A phenylalanine on a helix of the target, the putative pre-16S rRNA nuclease of Sphingopyxis alaskensis, lies at the heart of the site covered by an 80-residue minibinder.

Target sequence: MITTAAPDFAAALPNGGRLAGLDVGTKTIGVALCDAGWSFASPDKTIVRKRFSADLDALKALVAGQAVVGLVVGLPLNMDGSDSPRTQSTRAFARNLAPLGLPVLLWDERWSTAAVERAMIAADVSRAKRAERIDSAAAAFILQGAIDAMTR

Starting binder: GKEELDREIEEAAKEFLAEIEKDKKEVEERKKLGNSKEAIGKLRRKVNKFAKKLFEKYPSRPEKIPEVLKEVLLFILPVL

Predicted structure:
């Protein structure tokens, strides 16, 4: 099940459970995890993308190893709410996660700092070296926004 | 107009940076103790809430808001 509605996502989950936040890029997937109580998200790792089958296998290992019960995927909309090519590729990526058998929430990134942080890292700004050690930081902003919306 | 709103956004960002300086210091202290995850999460939550407030209050200035959020992110990046 894929939804953009946080209440529908929450209803599809078991009673609690860890969630993973994903920031899907062309070369990497930033990963964040939260606690089963949905209090705080933190960066976990960066998956270097390969063929989709290998990417899926890495996510299967994450799901199994961290007891993940649901996925929050950042949706990089244009500020006016329209889709960009990145938005469309993200939607396609989310559909291809169906073999994981988990609920997926597509989370609107416009209301968080994830898009700005991602742009700073991609642009290799002079301070970007400090950002390299937090490759999954955008995923943490995405996941934090979603769990805050679910618990309000 | 436009210039007045941009000044308001810049002032709000300066006030926010001053507000979170103590949160940044707390993260630095918790890192020395090896238990900074909760403090970092709280800081992320504050930054997300600030970003949402700016977009809600200044919907006519969508290009200015990312400029000031970049400054906020650069300020906290060393402790993230």
């Amino acid at each position: 099940m894929i939804t953009t509605a946080a209440p529908d996502f929450a209803a599809a989950l078991p009673n609690g459970g860890r969630l993973a936040g994903l920031d899907v890029g062309t070369k990497t997937i930033g990963v964040a995890l939260c606690d089963a109580g949905w209090s705080f998200a933190s960066p976990d790792k960066t998956i270097v993308r390969k063929r989709f089958s290998a990417d899926l296998d890495a996510l299967k290992a994450l799901v199994a190893g961290q007891a993940v019960v649901g996925l929050v995927v950042g949706l990089p909309l244009n500020m006016d709410g329209s889709d960009s090519p990145r938005t469309q590729s993200t939607r396609a990526f989310a559909r291809n996660l169906a073999p994981l058998g988990l609920p997926v929430l597509l989370w609107d990134e416009r209301w968080s700092t994830a898009a700005v942080e991602r742009a700073m890292i991609a642009a290799d700004v002079s301070r970007a070296k400090r950002a390299e050690r937090i490759d999954s930081a955008a995923a943490a902003f995405i996941l934090q926004g979603a769990i805050d919306a679910m618990t309000r | 107009g436009k210039e007045e709103l941009d000044r308001e956004i810049e002032e709000a960002a300066k006030e926010f940076l001053a507000e979170i300086e103590k949160d940044k210091k707390e993260v630095e202290e918790r890192k020395k103790l090896g238990n900074s995850k909760e403090a970092i999460g709280k800081l992320r939550r504050k930054v997300n809430k600030f970003a949402k407030k700016l977009f809600e209050k200044y919907p006519s200035r969508p290009e200015k808001i990312p400029e000031v959020l970049k400054e906020v992110l650069l300020f906290i990046l060393p402790v993230l």

The structures here are computed, so read every effect on binding as a prediction, not a measurement.

That phenylalanine, Phe141, meets the binder's second and third helices. Helix 2 also reaches target Phe40, Asp148 and Trp111, while helix 3 lays leucines against target Thr113, Met120 and Ile134. Each round makes mutations in the template, the best binder so far.

## Round 1: K52R and L77S

The binder bearing K52R and L77S is predicted to engage the target about as tightly as the template does. On helix 2, Lys52 grazes target Trp111, whereas Arg52 sits near the like charge of target Arg152. On helix 3, serine gives up Leu77's contact with target Ile134. The contacts do not explain why this is tolerated, and neither mutation is kept.

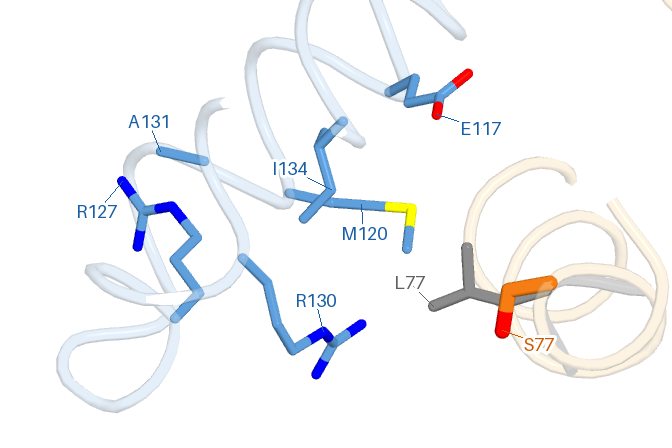
L77S near target Met120 and Ile134, with the old side chain gray, the new one orange and target residues blue. Only one of the repeated predictions is pictured each time, with dashes for its possible hydrogen bonds; the discussion ignores those that don't recur across predictions.

## Round 2: K42M

Following K42M, predicted affinity increases slightly. Both side chains rest against target Phe40 from helix 2, and uncharged methionine may suit that ring a little better in this setting. K42M enters the template.

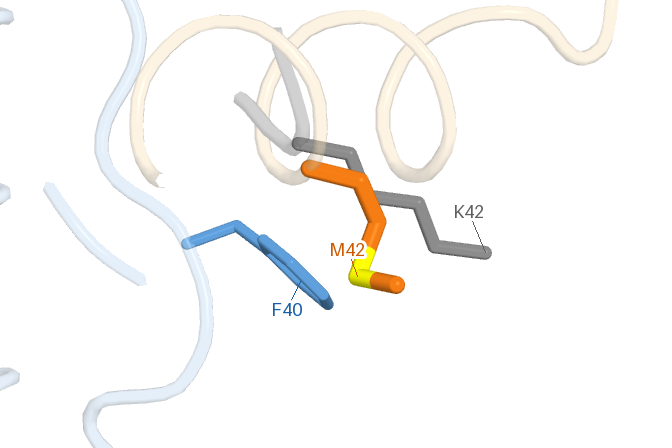
K42M beside target Phe40.

## Round 3: M42W and R45N

Together, M42W and R45N appear detrimental to modeled binding. In the template, Met42 touches target Phe40, while Arg45 on the same helix forms a salt bridge with target Asp148 and a hydrogen bond to the backbone of target Ser39. Asparagine is short and neutral, but the mutant cannot be placed reliably, so any explanation is tentative. The template stands.

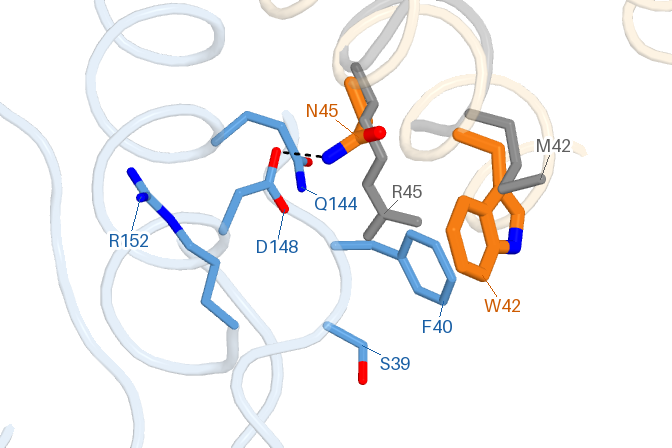
M42W and R45N near target Ser39, Phe40 and Asp148.

## Round 4: P78D

Predicted binding after P78D is slightly weaker. Pro78, late in helix 3, only brushes target Arg133, and aspartate only brushes target Arg130, without forming a salt bridge. Such marginal contacts leave the decline unexplained. Proline stays.

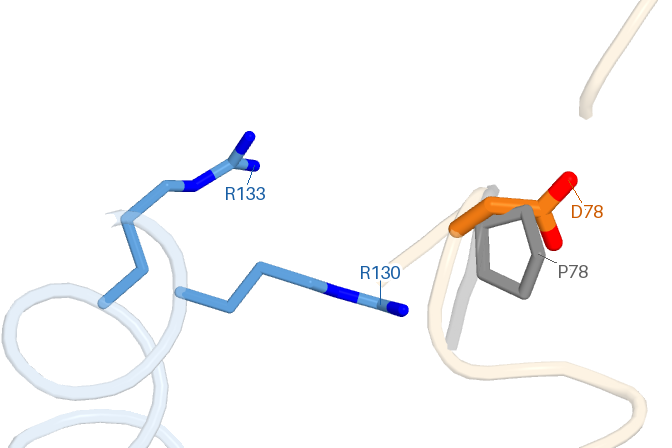
P78D near target Arg130 and Arg133.

## Round 5: F55D

After F55D, the computed affinity is about the same. Phe55 on helix 2 lies against target Met79 and Trp111, and aspartate keeps only Trp111. Gains elsewhere, including a hydrogen bond from binder Asn48 to target Thr113, may compensate. The mutation is not kept.

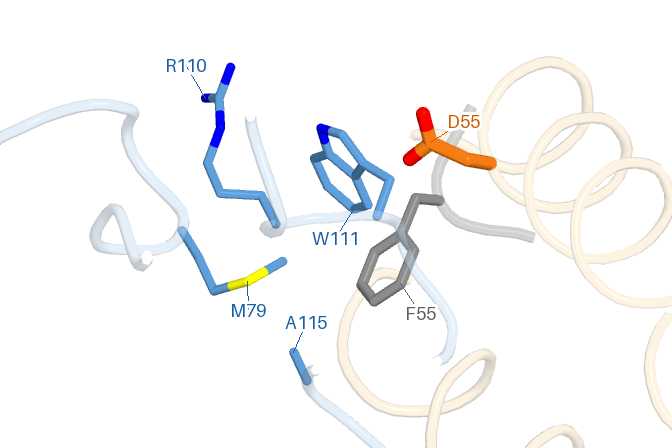
F55D beside target Met79 and Trp111.

## Round 6: F55Y

F55Y is predicted to be roughly affinity-neutral. Tyrosine preserves the aromatic ring and touches target Met79 and Trp111 just as phenylalanine does, so its hydroxyl seems to add little here. The template is unchanged.

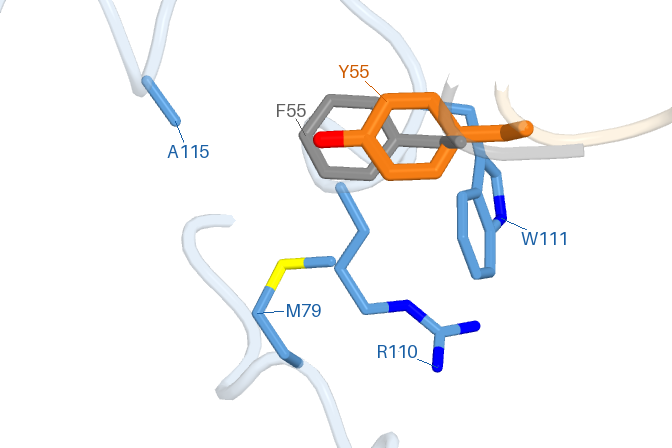
F55Y beside target Met79, Trp111 and Ala115.

## Round 7: M42K and R44I

With M42K and R44I, the binder is expected to engage the target far more tightly than the template does. Lys42 maintains the contact with target Phe40. On helix 2, Ile44 keeps arginine's contacts with target Ala140 and Phe141 and trades Pro43 for Gln144, while binder Arg45 settles against target Phe40 and Gln144.

Because M42K merely restores the starting residue, this design differs from the start by R44I alone, which points to isoleucine as the source of the gain. A compact hydrophobic side chain probably suits this largely nonpolar patch better than a long, charged one. Both mutations carry forward.

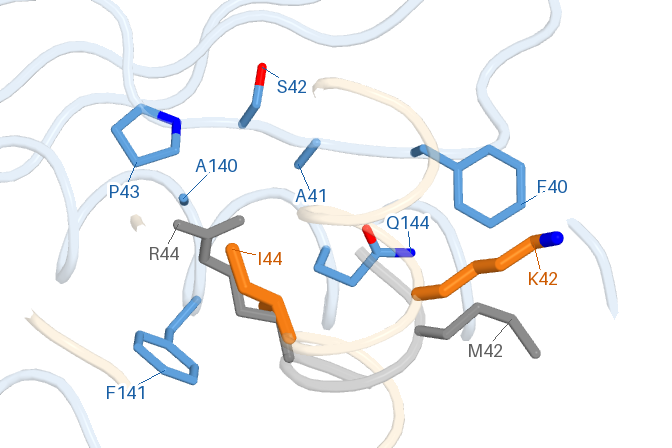
R44I and M42K near target Phe40, Ala140, Phe141 and Gln144.

## Round 8: R45Y

Following R45Y, predicted affinity decreases sharply. Tyrosine still touches target Phe40 and Gln144, but loses the salt bridge to Asp148 and the hydrogen bond to the Ser39 backbone. An aromatic ring apparently cannot replace the polar interactions of arginine's charged tip. Arg45 stays.

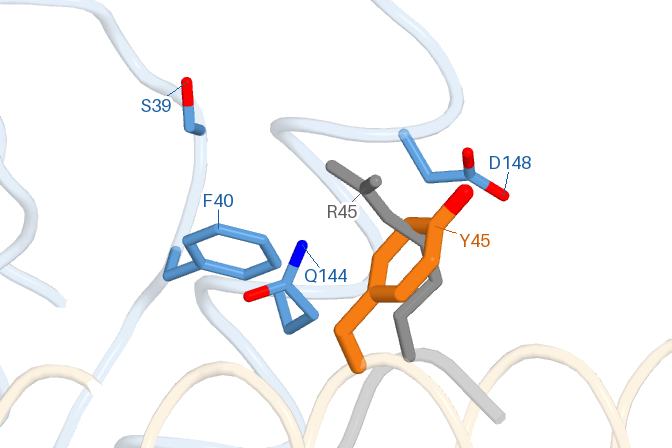
R45Y among target Ser39, Phe40, Gln144 and Asp148.

## Round 9: F55Y

On the current template, F55Y appears beneficial to modeled binding. Here Phe55 reaches only target Trp111, and the slightly longer tyrosine adds Met79. In round 6 phenylalanine already touched both, which may be why the same mutation made no difference there. A mutation's value can depend on the rest of the binder. Tyr55 joins the template.

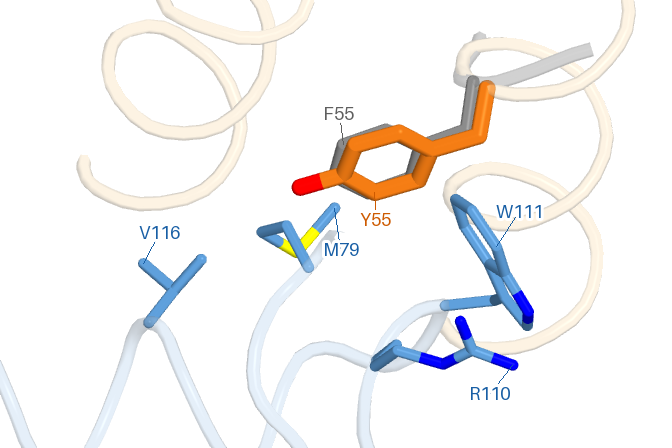
F55Y beside target Met79, Trp111 and Val116.

## Round 10: L77R

Computed binding after L77R is weaker. Leucine's nonpolar contact with target Ile134 gives way to a positive charge near target Arg127. Repulsion and lost packing may both contribute, and the template keeps Leu77.

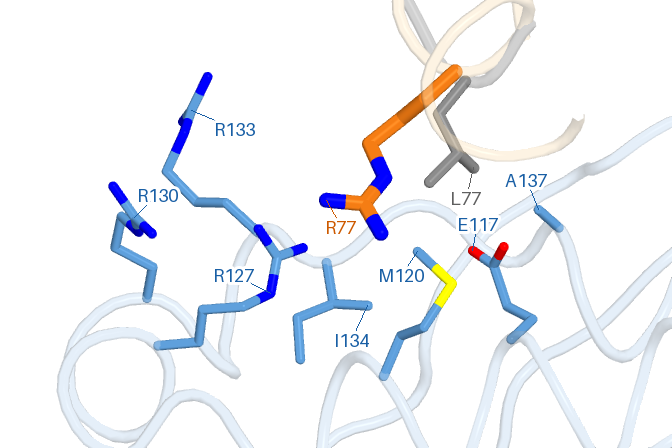
L77R near target Arg127, Arg130 and Ile134.

## Round 11: E38R and K53R

After E38R and K53R, both on helix 2, the predicted affinity is lower. Position 38 touches target Phe40 before and after, and position 53 has no lasting contact either way. Binder Arg45 loses some packing against target Asp148, a possible cause that cannot be assigned to either mutation alone. Both are dropped.

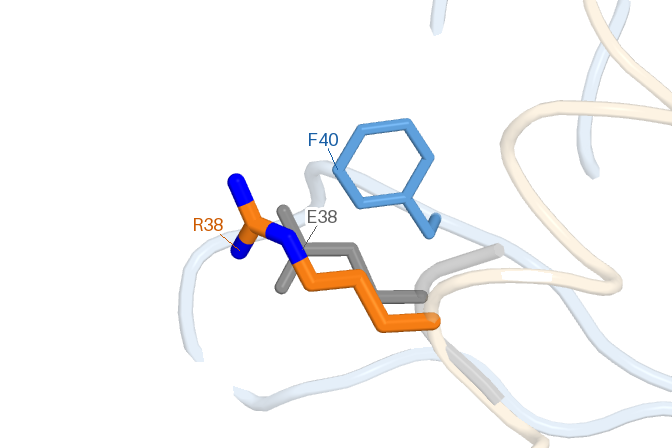
E38R beside target Phe40.

## Round 12: E15R and L74E

The pair E15R and L74E is computed to be about affinity-neutral. Position 15 on helix 1 stays out of regular contact with the target. On helix 3, Glu74 retains leucine's contact with target Met120 and exchanges one with Arg127 for a salt bridge to Arg130. The cost of pulling water away from the charges may cancel that gain. Neither mutation is kept.

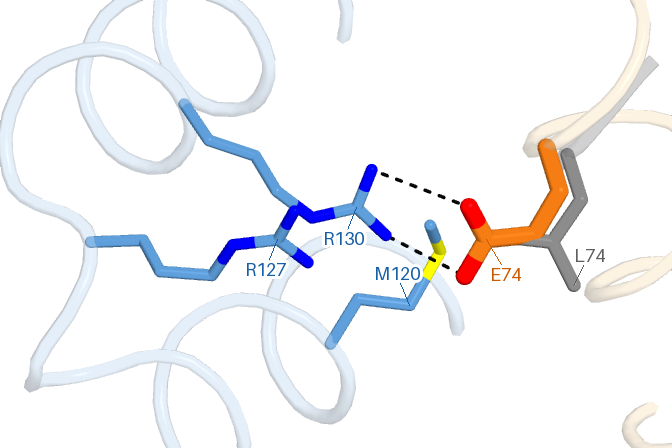
L74E near target Met120, Arg127 and Arg130.

## Round 13: L17M and K42E

The binder bearing L17M and K42E is predicted to hold the target far less tightly than the template does. Position 17 on helix 1 makes no consistent target contact. Glu42 still meets target Phe40, but binder Arg45 loses its hydrogen bond to target Ser39. The new negative charge might divert Arg45, though an effect of Met17 on the binder's fold cannot be excluded. The template stands.

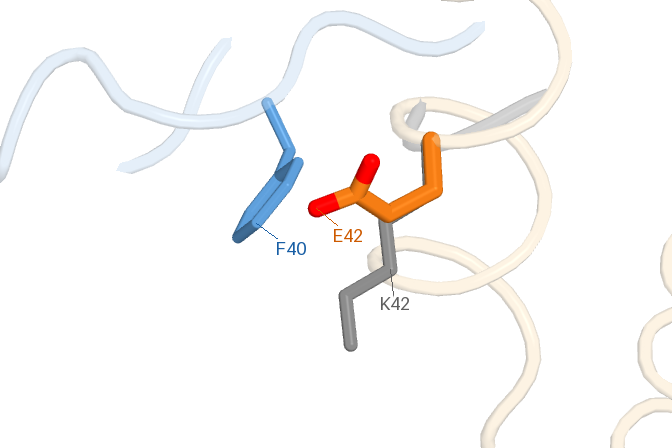
K42E beside target Phe40.

## Round 14: K42M and Y55F

Following K42M and Y55F, modeled affinity decreases. Met42 keeps the contact with target Phe40, while Phe55 holds target Trp111 but loses Met79. Binder Leu69 and Leu73 also slip away from target Val116. Round 9 suggests that removing tyrosine contributes, though methionine's share is unknown. Neither mutation carries forward.

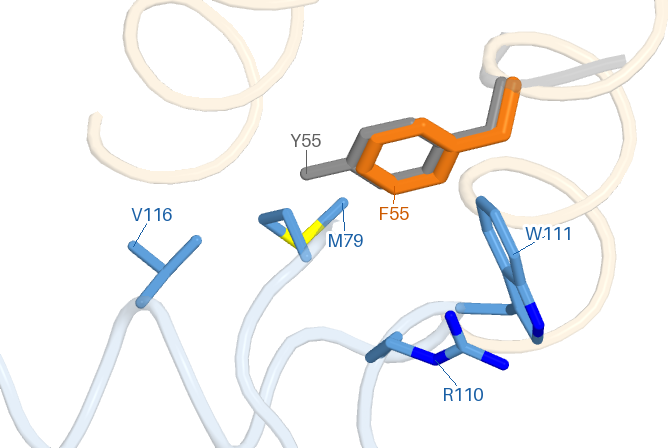
Y55F beside target Met79 and Trp111.

## Round 15: L77A

L77A appears detrimental to predicted binding. Leucine nestles against target Ile134, whereas alanine only skims Ile134 and Lys129. Nonpolar bulk seems useful in this template, although serine was tolerated alongside K52R in the starting design. Leu77 stays.

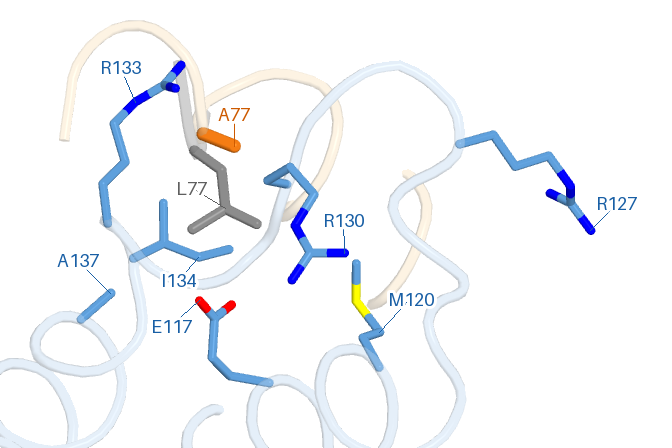
L77A near target Met120 and Ile134.

## Round 16: Y55W and L77R

Binding after Y55W and L77R is expected to be weaker. Trp55 touches target Trp111 but misses Met79. Arg77 reaches target Met120 and Ile134, yet again brings its charge close to target Arg127. Since L77R alone is unfavorable, tryptophan's own effect is uncertain. Both are dropped.

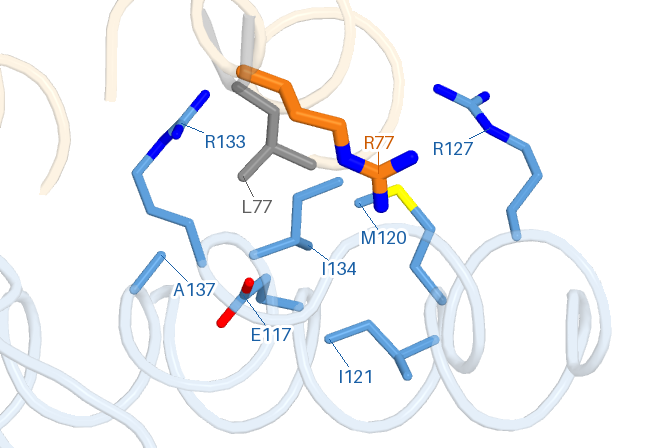
L77R near target Met120, Arg127 and Ile134.

## What the predictions favor

The best design is the template from round 9. It differs from the start by R44I and F55Y and is predicted to bind far better, with a confidently modeled interface.

Final binder: GKEELDREIEEAAKEFLAEIEKDKKEVEERKKLGNSKEAIGKLIRKVNKFAKKLYEKYPSRPEKIPEVLKEVLLFILPVL

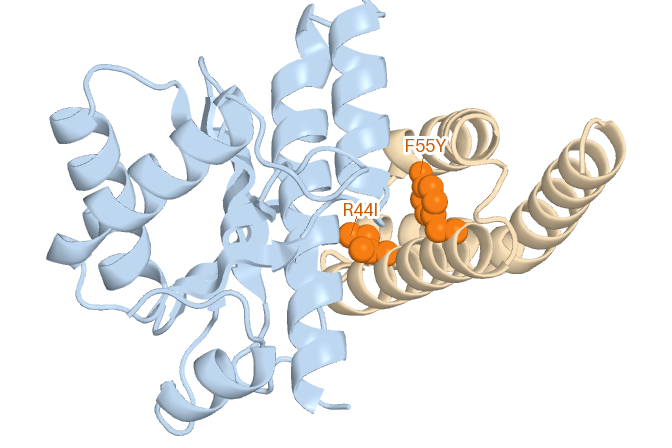
The final complex, with the target pale blue, the binder pale orange and the R44I and F55Y side chains as orange spheres.

The predictions favor a hydrophobic center around target Phe141, supplied by binder Ile44, Val47, Leu73 and Leu80, with Asn48 hydrogen-bonding to that phenylalanine's backbone. Isoleucine in place of arginine at position 44 brings the largest predicted gain. Next to it, position 45 favors arginine, which links target Asp148 and Ser39.

Toward the edges, once Ile44 is present, the models prefer tyrosine at binder position 55, against target Met79 and Trp111, and leucine at 77, against target Ile134. Binder position 42 can meet target Phe40 with lysine or methionine.

The predictions argue against trading Arg45 for tyrosine, shrinking Leu77 to alanine, or placing arginine at 77 near target Arg127. Glutamate at binder position 42 and arginine at 38 also warrant caution, though each appears only alongside another mutation.